Engineer: The target is the bacterial phosphocarrier protein HPr: MEKLTVTVKTKSGLHARPASMLVGTSKNFSSNITLQKHNKSANGKSIMSVLGIAAKNGDSIEIVAEGTDEAAAIQALKELFEEKLILE

The starting minibinder is: QNPHGLEFELSQSLVKNEEGEDSLRVPVKDFHKGEEFEVELLFLLADNTRRRIAEDTRRLLYEIADDLGVKGPRIFVWFKNGILKVEVR

This is the structural model for those sequences.
Amino acid sequence: MEKLTVTVKTKSGLHARPASMLVGTSKNFSSNITLQKHNKSANGKSIMSVLGIAAKNGDSIEIVAEGTDEAAAIQALKELFEEKLILE
Amino acid sequence: QNPHGLEFELSQSLVKNEEGEDSLRVPVKDFHKGEEFEVELLFLLADNTRRRIAEDTRRLLYEIADDLGVKGPRIFVWFKNGILKVEVR
């Protein structure tokens, strides 16, 4: 099990394009990927689940990866939130 | 007719939701399960062109189809006269 806590930096939160990028990244890995915000959780490989978490700019999200490639999954999601999504 | 049993009915421009955010409500019909529901897509119009919105919407519709277990649809999204259009083949 690997975990990562990120802050949503995109102006409109974890909306259409950032959510699609997250799902696309998550689908590259065989690990189970879960997003957690307060008492809500989402399947990181389901676009409708991710959109339903309604994460806004400034929200903290915990990402949990569990599987054979969990370390690579967490590193990719770290890069997504810290490098790719800040350009959105 | 839609051979994949999945239909998206877009016929309107982006509108403001109750929180003042630009949104698109996408009616979804899954004819295999006999289900109809609506997905709300949020956009930041100040940072987006119509072409980027269409591309982002197309990608999202493919992801929704994947969530529903629908394989093989070809999804086309474009603007016509300020209205976002979608076609599934």

Analyst: Every structure and outcome here comes from computation rather than measurement.

Engineer: Does predicted binding get worse or better when the binder takes leucine 41 to valine and leucine 68 to isoleucine?

Analyst: Worse, most likely. Position 41 on strand 4 and position 68 on the helix both stay hydrophobic but now branch closer to the backbone. Neither design has a reliable placement on HPr, so contacts cannot explain the loss. The start remains the parent, the best design so far.

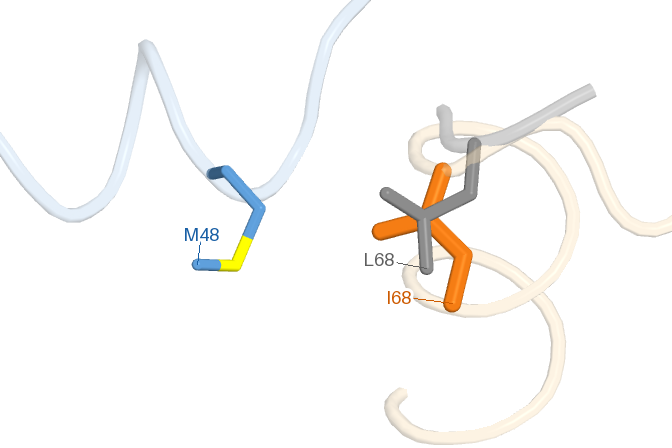
Leucine 68 to isoleucine beside target Met48, with the old side chain gray, the new one orange and target residues blue. Here and below, any dashes link polar atoms that lie close in one sampled model; the text follows the consensus of the predictions, so the two can differ.

Engineer: Would glutamate 19 to glutamine with leucine 60 to lysine help or hurt?

Analyst: Hurt, by the prediction. A binder loop loses a negative charge, and the helix trades a hydrophobic side chain for a positive one. Lysine is costly to bury, but with the docking uncertain, that is only a possible cause.

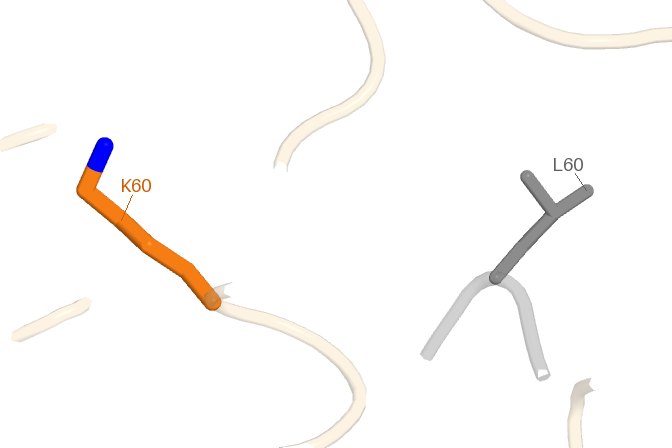
Leucine 60 to lysine, with the parent overlaid on the new pose and no target residue near enough to draw.

Engineer: Might phenylalanine 43 to valine with arginine 52 to proline bind more poorly?

Analyst: Yes, poorer binding is expected. Strand 4 loses an aromatic ring, and the helix receives a proline, which cannot donate a backbone hydrogen bond. Either could unsettle the fold, though there are no dependable contacts to consult.

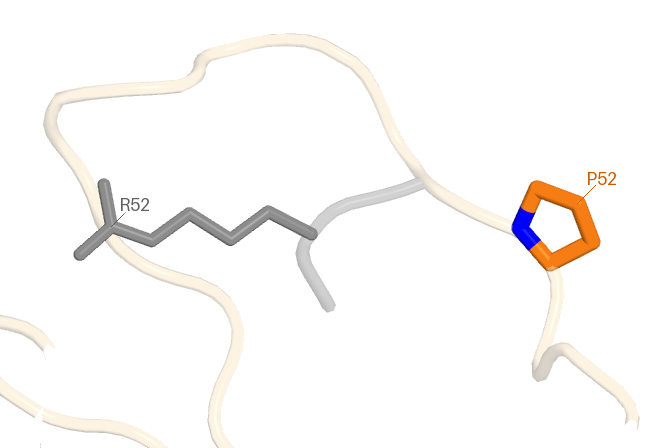
Arginine 52 to proline, with the parent overlaid on the new pose and no target residue within drawing range.

Engineer: Up, down or flat: binding after leucine 44 to serine and aspartate 67 to leucine?

Analyst: Down, in the model. Strand 4 gives up hydrophobic surface, while the helix loses a charged hydrogen-bond acceptor. The complex remains unresolved, and I cannot separate the two effects.

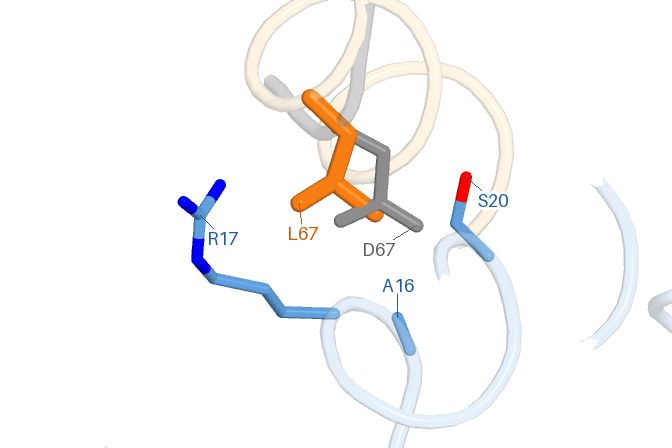
Aspartate 67 to leucine near target Ala16, Arg17 and Ser20, with the parent overlaid on the new pose.

Engineer: True or false: leucine 60 to phenylalanine with aspartate 67 to serine would boost affinity.

Analyst: False; predicted affinity goes down. Both mutations lie on the helix, one adding bulk and the other removing a charge. No trustworthy binding arrangement emerges to show which matters.

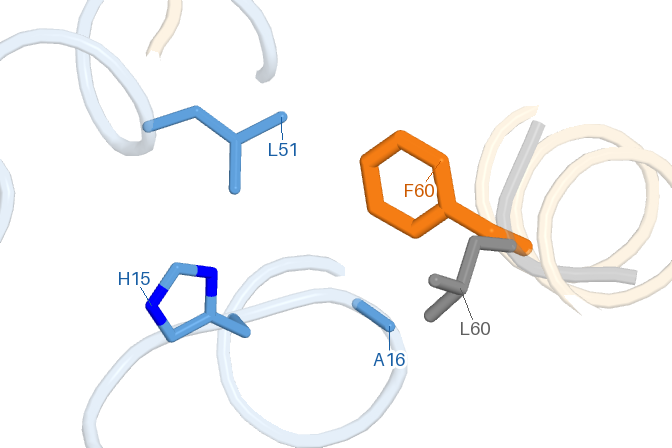
Leucine 60 to phenylalanine near target His15, Ala16 and Leu51, with the parent overlaid on the new pose.

Engineer: Does isoleucine 64 to lysine do anything to binding at all?

Analyst: Yes, it is predicted to weaken it. As a lone mutation, it suggests that this helix position prefers a hydrophobic side chain to a charged one. Whether that concerns the fold or the interface is unclear without a settled pose.

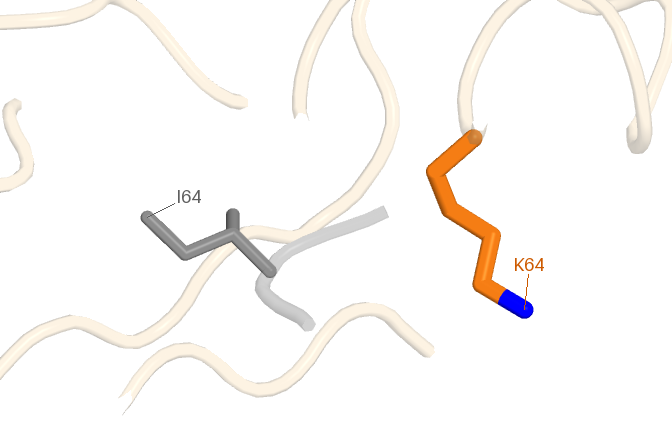
Isoleucine 64 to lysine, with the parent overlaid on the new pose and no target residue close enough to show.

Engineer: Is binding worse or better with arginine 59 to glutamate and isoleucine 64 to phenylalanine?

Analyst: Worse, the prediction says. The helix has a charge reversed at 59 and gains a ring at 64. Hydrophobicity alone may not suffice at 64, but the reversal could equally be responsible, and the docking is too doubtful to decide.

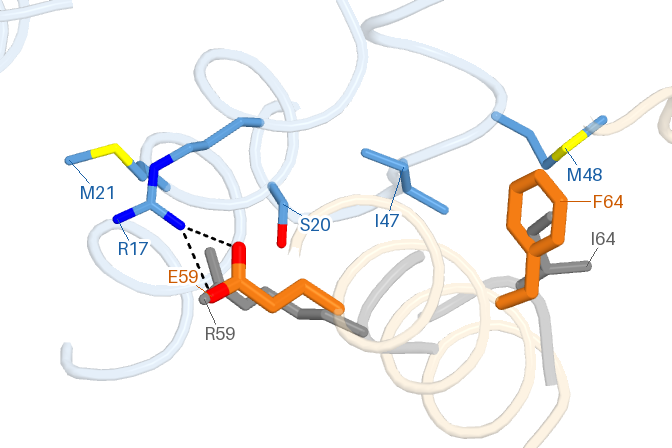
Isoleucine 64 to phenylalanine and arginine 59 to glutamate, with target Arg17, Ser20, Met21, Ile47 and Met48.

Engineer: Would aspartate 56 to tyrosine and arginine 59 to tyrosine help or hurt the interaction?

Analyst: They are expected to hurt. Two charged residues about a helical turn apart become large aromatics, giving up any chance of salt bridges there. The binder still finds no definite position on HPr.

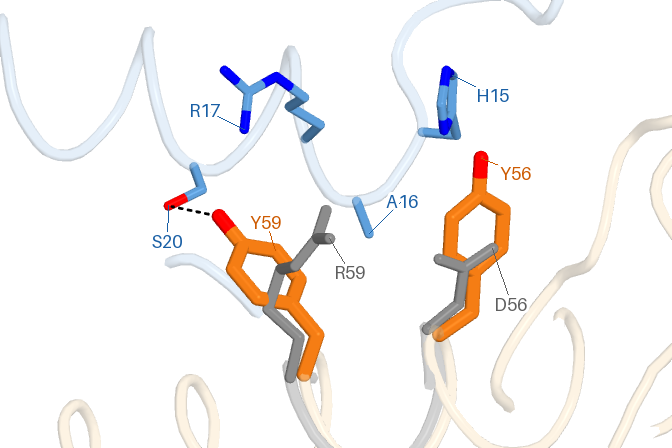
Arginine 59 to tyrosine and aspartate 56 to tyrosine near target His15, Ala16, Arg17 and Ser20, with the parent overlaid on the new pose.

Engineer: Should I expect poorer binding from leucine 44 to tyrosine with aspartate 67 to threonine?

Analyst: Yes, that is the prediction. Strand 4 gains a ring, and the helix takes a neutral, beta-branched residue. Every design replacing the binder's Asp67 has lost ground, hinting that its carboxylate matters, though none changes it alone or offers reliable contacts.

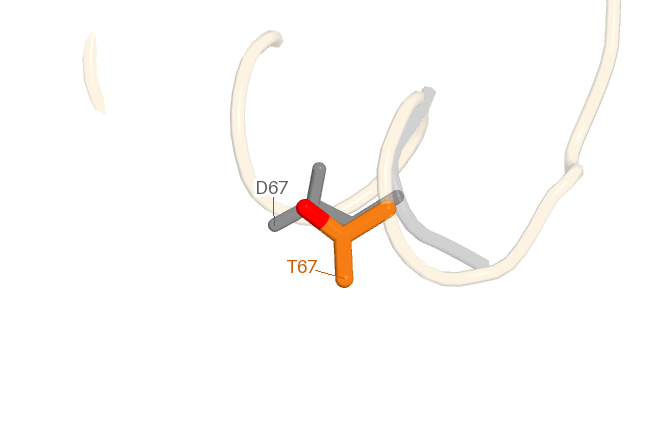
Aspartate 67 to threonine, with the parent overlaid on the new pose and no target residue near enough to draw.

Engineer: Up, down or flat after isoleucine 64 to tyrosine and aspartate 67 to valine?

Analyst: Computed binding goes down. The helix gains a bulky ring and, a turn away, swaps its carboxylate for a residue better suited to strands. The placement is again too uncertain to give a cause, and the start is still the parent.

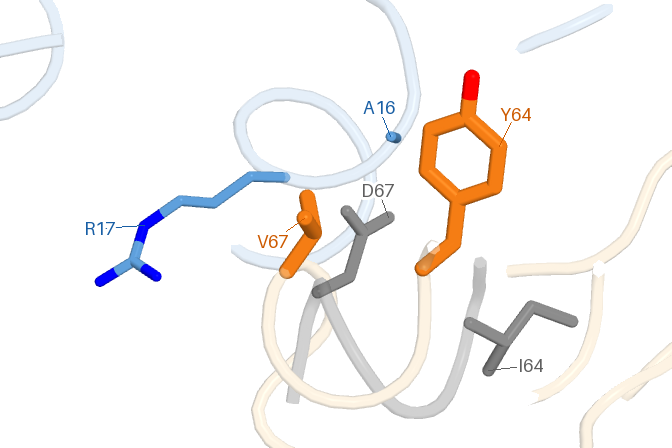
Aspartate 67 to valine and isoleucine 64 to tyrosine near target Ala16 and Arg17, with the parent overlaid on the new pose.

Engineer: True or false: glutamate 19 to lysine with serine 23 to phenylalanine would raise affinity.

Analyst: True, predicted affinity rises greatly, and the binder now has a credible pose. Its Phe23, on strand 3, rests against target Lys11 and Ser12, while its Lys19, in a loop, makes no lasting contact. A ring can cover lysine's hydrocarbon stem as serine cannot, so Phe23 is a plausible contributor, but it is not tested alone. Both mutations enter the new parent.

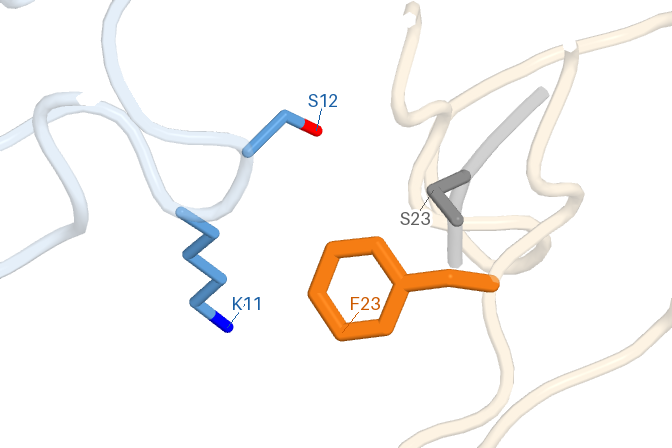
Serine 23 to phenylalanine beside target Lys11 and Ser12, with the previous parent overlaid on the new pose.

Engineer: Does leucine 42 to tyrosine with phenylalanine 43 to leucine change binding at all?

Analyst: Yes, it sharply weakens modelled binding. In the parent's strand 4, Leu42 makes a backbone hydrogen bond to target Ser12, and Phe43 grazes the same residue. With the mutations, the defined pose disappears. Adjacent strand side chains point opposite ways, so moving the bulk from one face to the other may disturb how the strand meets the target's loop. The parent stays.

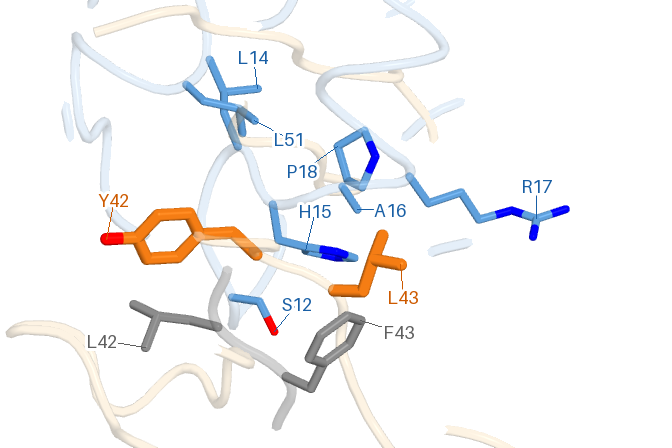
Leucine 42 to tyrosine and phenylalanine 43 to leucine, overlaid on the parent's pose, with target residues including Ser12, His15, Ala16 and Leu51.

Engineer: Does binding get worse or better with leucine 60 to valine?

Analyst: Better, according to the prediction. On the binder's helix, Leu60 lies against target Ala16 and Ile47, whereas Val60 keeps only Ala16. Meanwhile, binder Leu42 gains contact with target His15. I infer that a smaller hydrophobic residue lets the strand settle closer, which also fits the losses in designs with lysine or phenylalanine here. Val60 is carried forward.

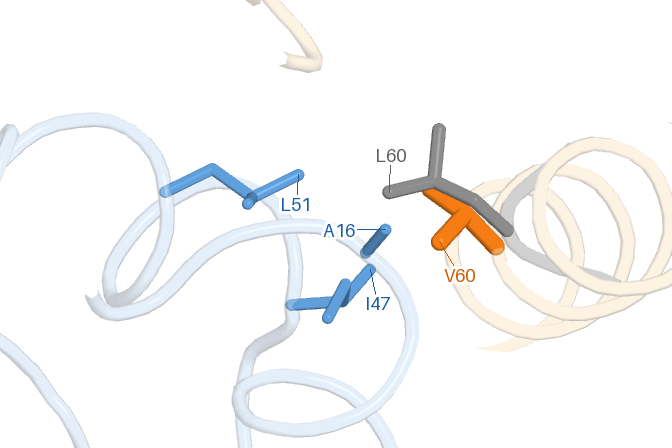
Leucine 60 to valine, with target Ala16, Ile47 and Leu51.

Engineer: Would aspartate 47 to lysine and glutamate 63 to leucine help or hurt?

Analyst: Help, in the model. On the binder's helix, Glu63 contacts target Ser20 and Ile47 and hydrogen-bonds to the serine. Leu63 loses that bond but keeps both neighbours and adds target Val23, so leucine seems to suit this largely hydrophobic patch. In the binder's loop, Asp47 brushes target Lys11, while Lys47 brushes target Leu87 and Glu88. Its charge may be useful near that glutamate, and the credit cannot be divided. Both mutations join the parent.

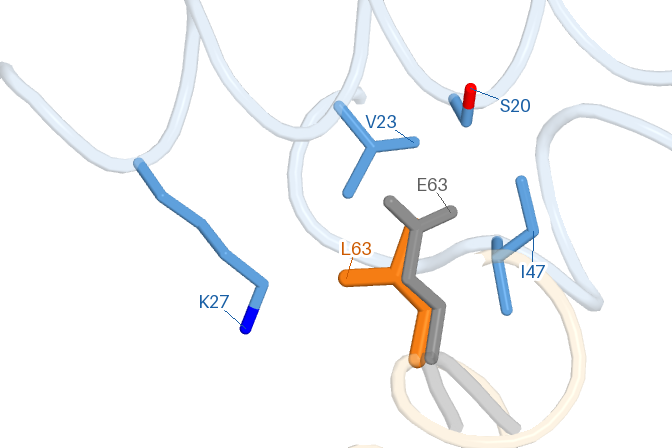
Glutamate 63 to leucine, with target Ser20, Val23, Lys27 and Ile47.

Engineer: Might glutamate 40 to glutamine with valine 60 to phenylalanine bind more poorly?

Analyst: Yes, much poorer binding is expected. Binder Phe60 reaches beyond target Ala16 to Ile47 and Leu51, but on strand 4, Gln40 lacks the backbone hydrogen bond that Glu40 makes to target His15. Binder Val39 and Leu41 also lose target Leu51, and binder Phe23 loses target Ser12. Glutamine has the same backbone as glutamate, so the ring may be wedging the sheet away, though the mutations are not separated. Neither is kept.

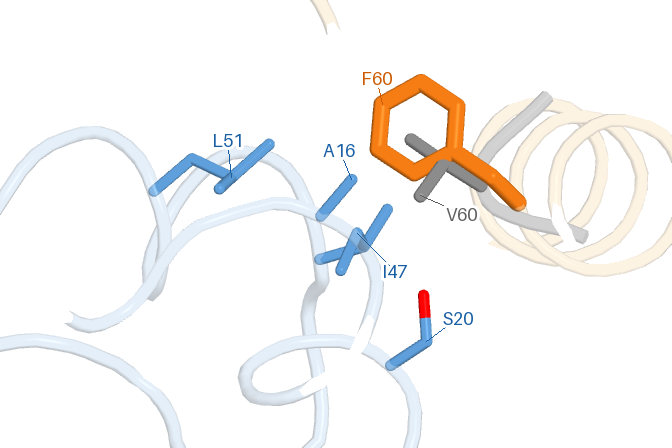
Valine 60 to phenylalanine, with target Ala16, Ser20, Ile47 and Leu51.

Engineer: Up, down or flat: binding after leucine 41 to tyrosine and leucine 42 to proline?

Analyst: Far down, as computed. The parent's Leu41 sits against target Ala16 and Leu51, and Tyr41 retains only Ala16. Binder Pro42 merely skims target His15, where Leu42 fits closely, and binder Glu40 loses its backbone bond to that histidine. Proline may distort strand 4, and tyrosine may be too large or polar for the leucine's place. The parent is unchanged.

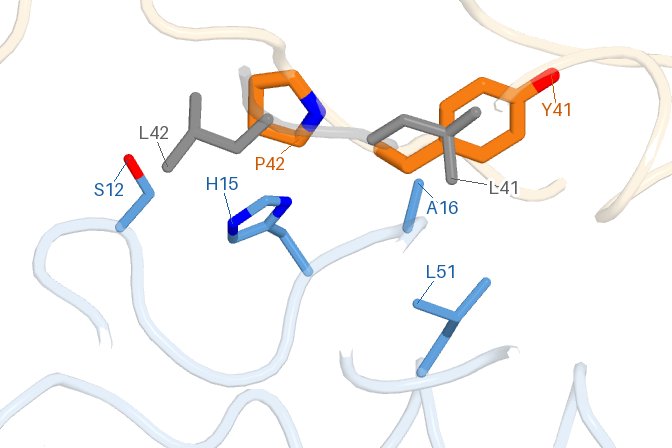
Leucine 41 to tyrosine and leucine 42 to proline, with target Ser12, His15, Ala16 and Leu51.

Engineer: True or false: leucine 41 to proline alone would boost affinity.

Analyst: False; modelled affinity falls. Like tyrosine, proline keeps target Ala16 but loses target Leu51. That shared loss suggests this strand position needs leucine's hydrophobic shape and reach, and proline may also strain the backbone. The parent keeps Leu41.

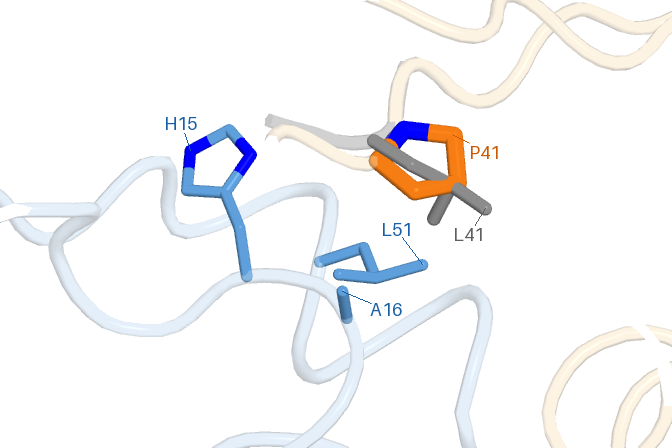
Leucine 41 to proline, with target His15, Ala16 and Leu51.

Engineer: Do aspartate 30 to isoleucine and phenylalanine 37 to arginine do anything to binding?

Analyst: Yes, they are predicted to strengthen it. The original residues, on strands 3 and 4 respectively, have no consistent contact with HPr, and each replacement only grazes target Met48. Such light contacts do not explain the gain. Isoleucine's preference for strands might steady the sheet, but that is conjecture. Both mutations are kept.

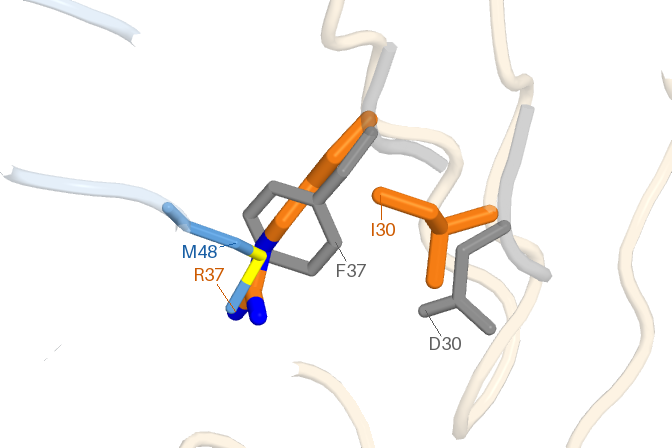
Phenylalanine 37 to arginine and aspartate 30 to isoleucine, with target Met48.

Engineer: Which design is best overall?

Analyst: That last one, which is predicted to bind far better than the start and has a confidently modelled interface. It carries Lys19, Phe23, Ile30, Arg37, Lys47, Val60 and Leu63: QNPHGLEFELSQSLVKNEKGEDFLRVPVKIFHKGEEREVELLFLLAKNTRRRIAEDTRRVLYLIADDLGVKGPRIFVWFKNGILKVEVR

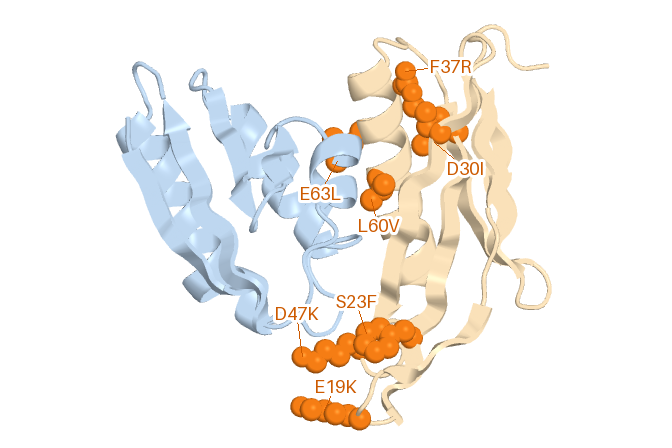
The final complex, with the target pale blue, the binder pale orange and side chains that differ from the start as orange spheres.

Engineer: What does HPr want from a binder?

Analyst: The predictions favor a sheet and a helix that meet the target together. On the sheet, they favor an aromatic Phe23 against target Lys11 and Ser12, with binder Leu44 alongside that lysine and binder Glu21 forming a salt bridge to it. Strand 4 holds target His15 through Leu42 and the backbone of Glu40, while its hydrophobic Val39, Leu41 and Phe43 together cover target Met48, Leu51 and Ala16.

On the helix, they favor a small Val60 against target Ala16, and aliphatic Leu63, Ile64 and Leu68 over the patch formed by target Val23, Ile47 and Met48. Around that core, binder Arg52, Asp56 and Asp66 form salt bridges with target Glu88, Arg17 and Lys27 respectively, and binder Arg59 hydrogen-bonds to target Ser20. Binder Asp67 hydrogen-bonds to target Ser46 and the backbone of Ile47 and Met48, which may explain why designs replacing it fare worse.

The predictions disfavor lysine or aromatic rings at binder positions 60 and 64, proline or tyrosine at 41 and 42, and loss of the carboxylate at 67, although most of that evidence comes from paired mutations. They favor side chains that fill the hydrophobic centre while leaving strand 4 room to lie against the target's loop.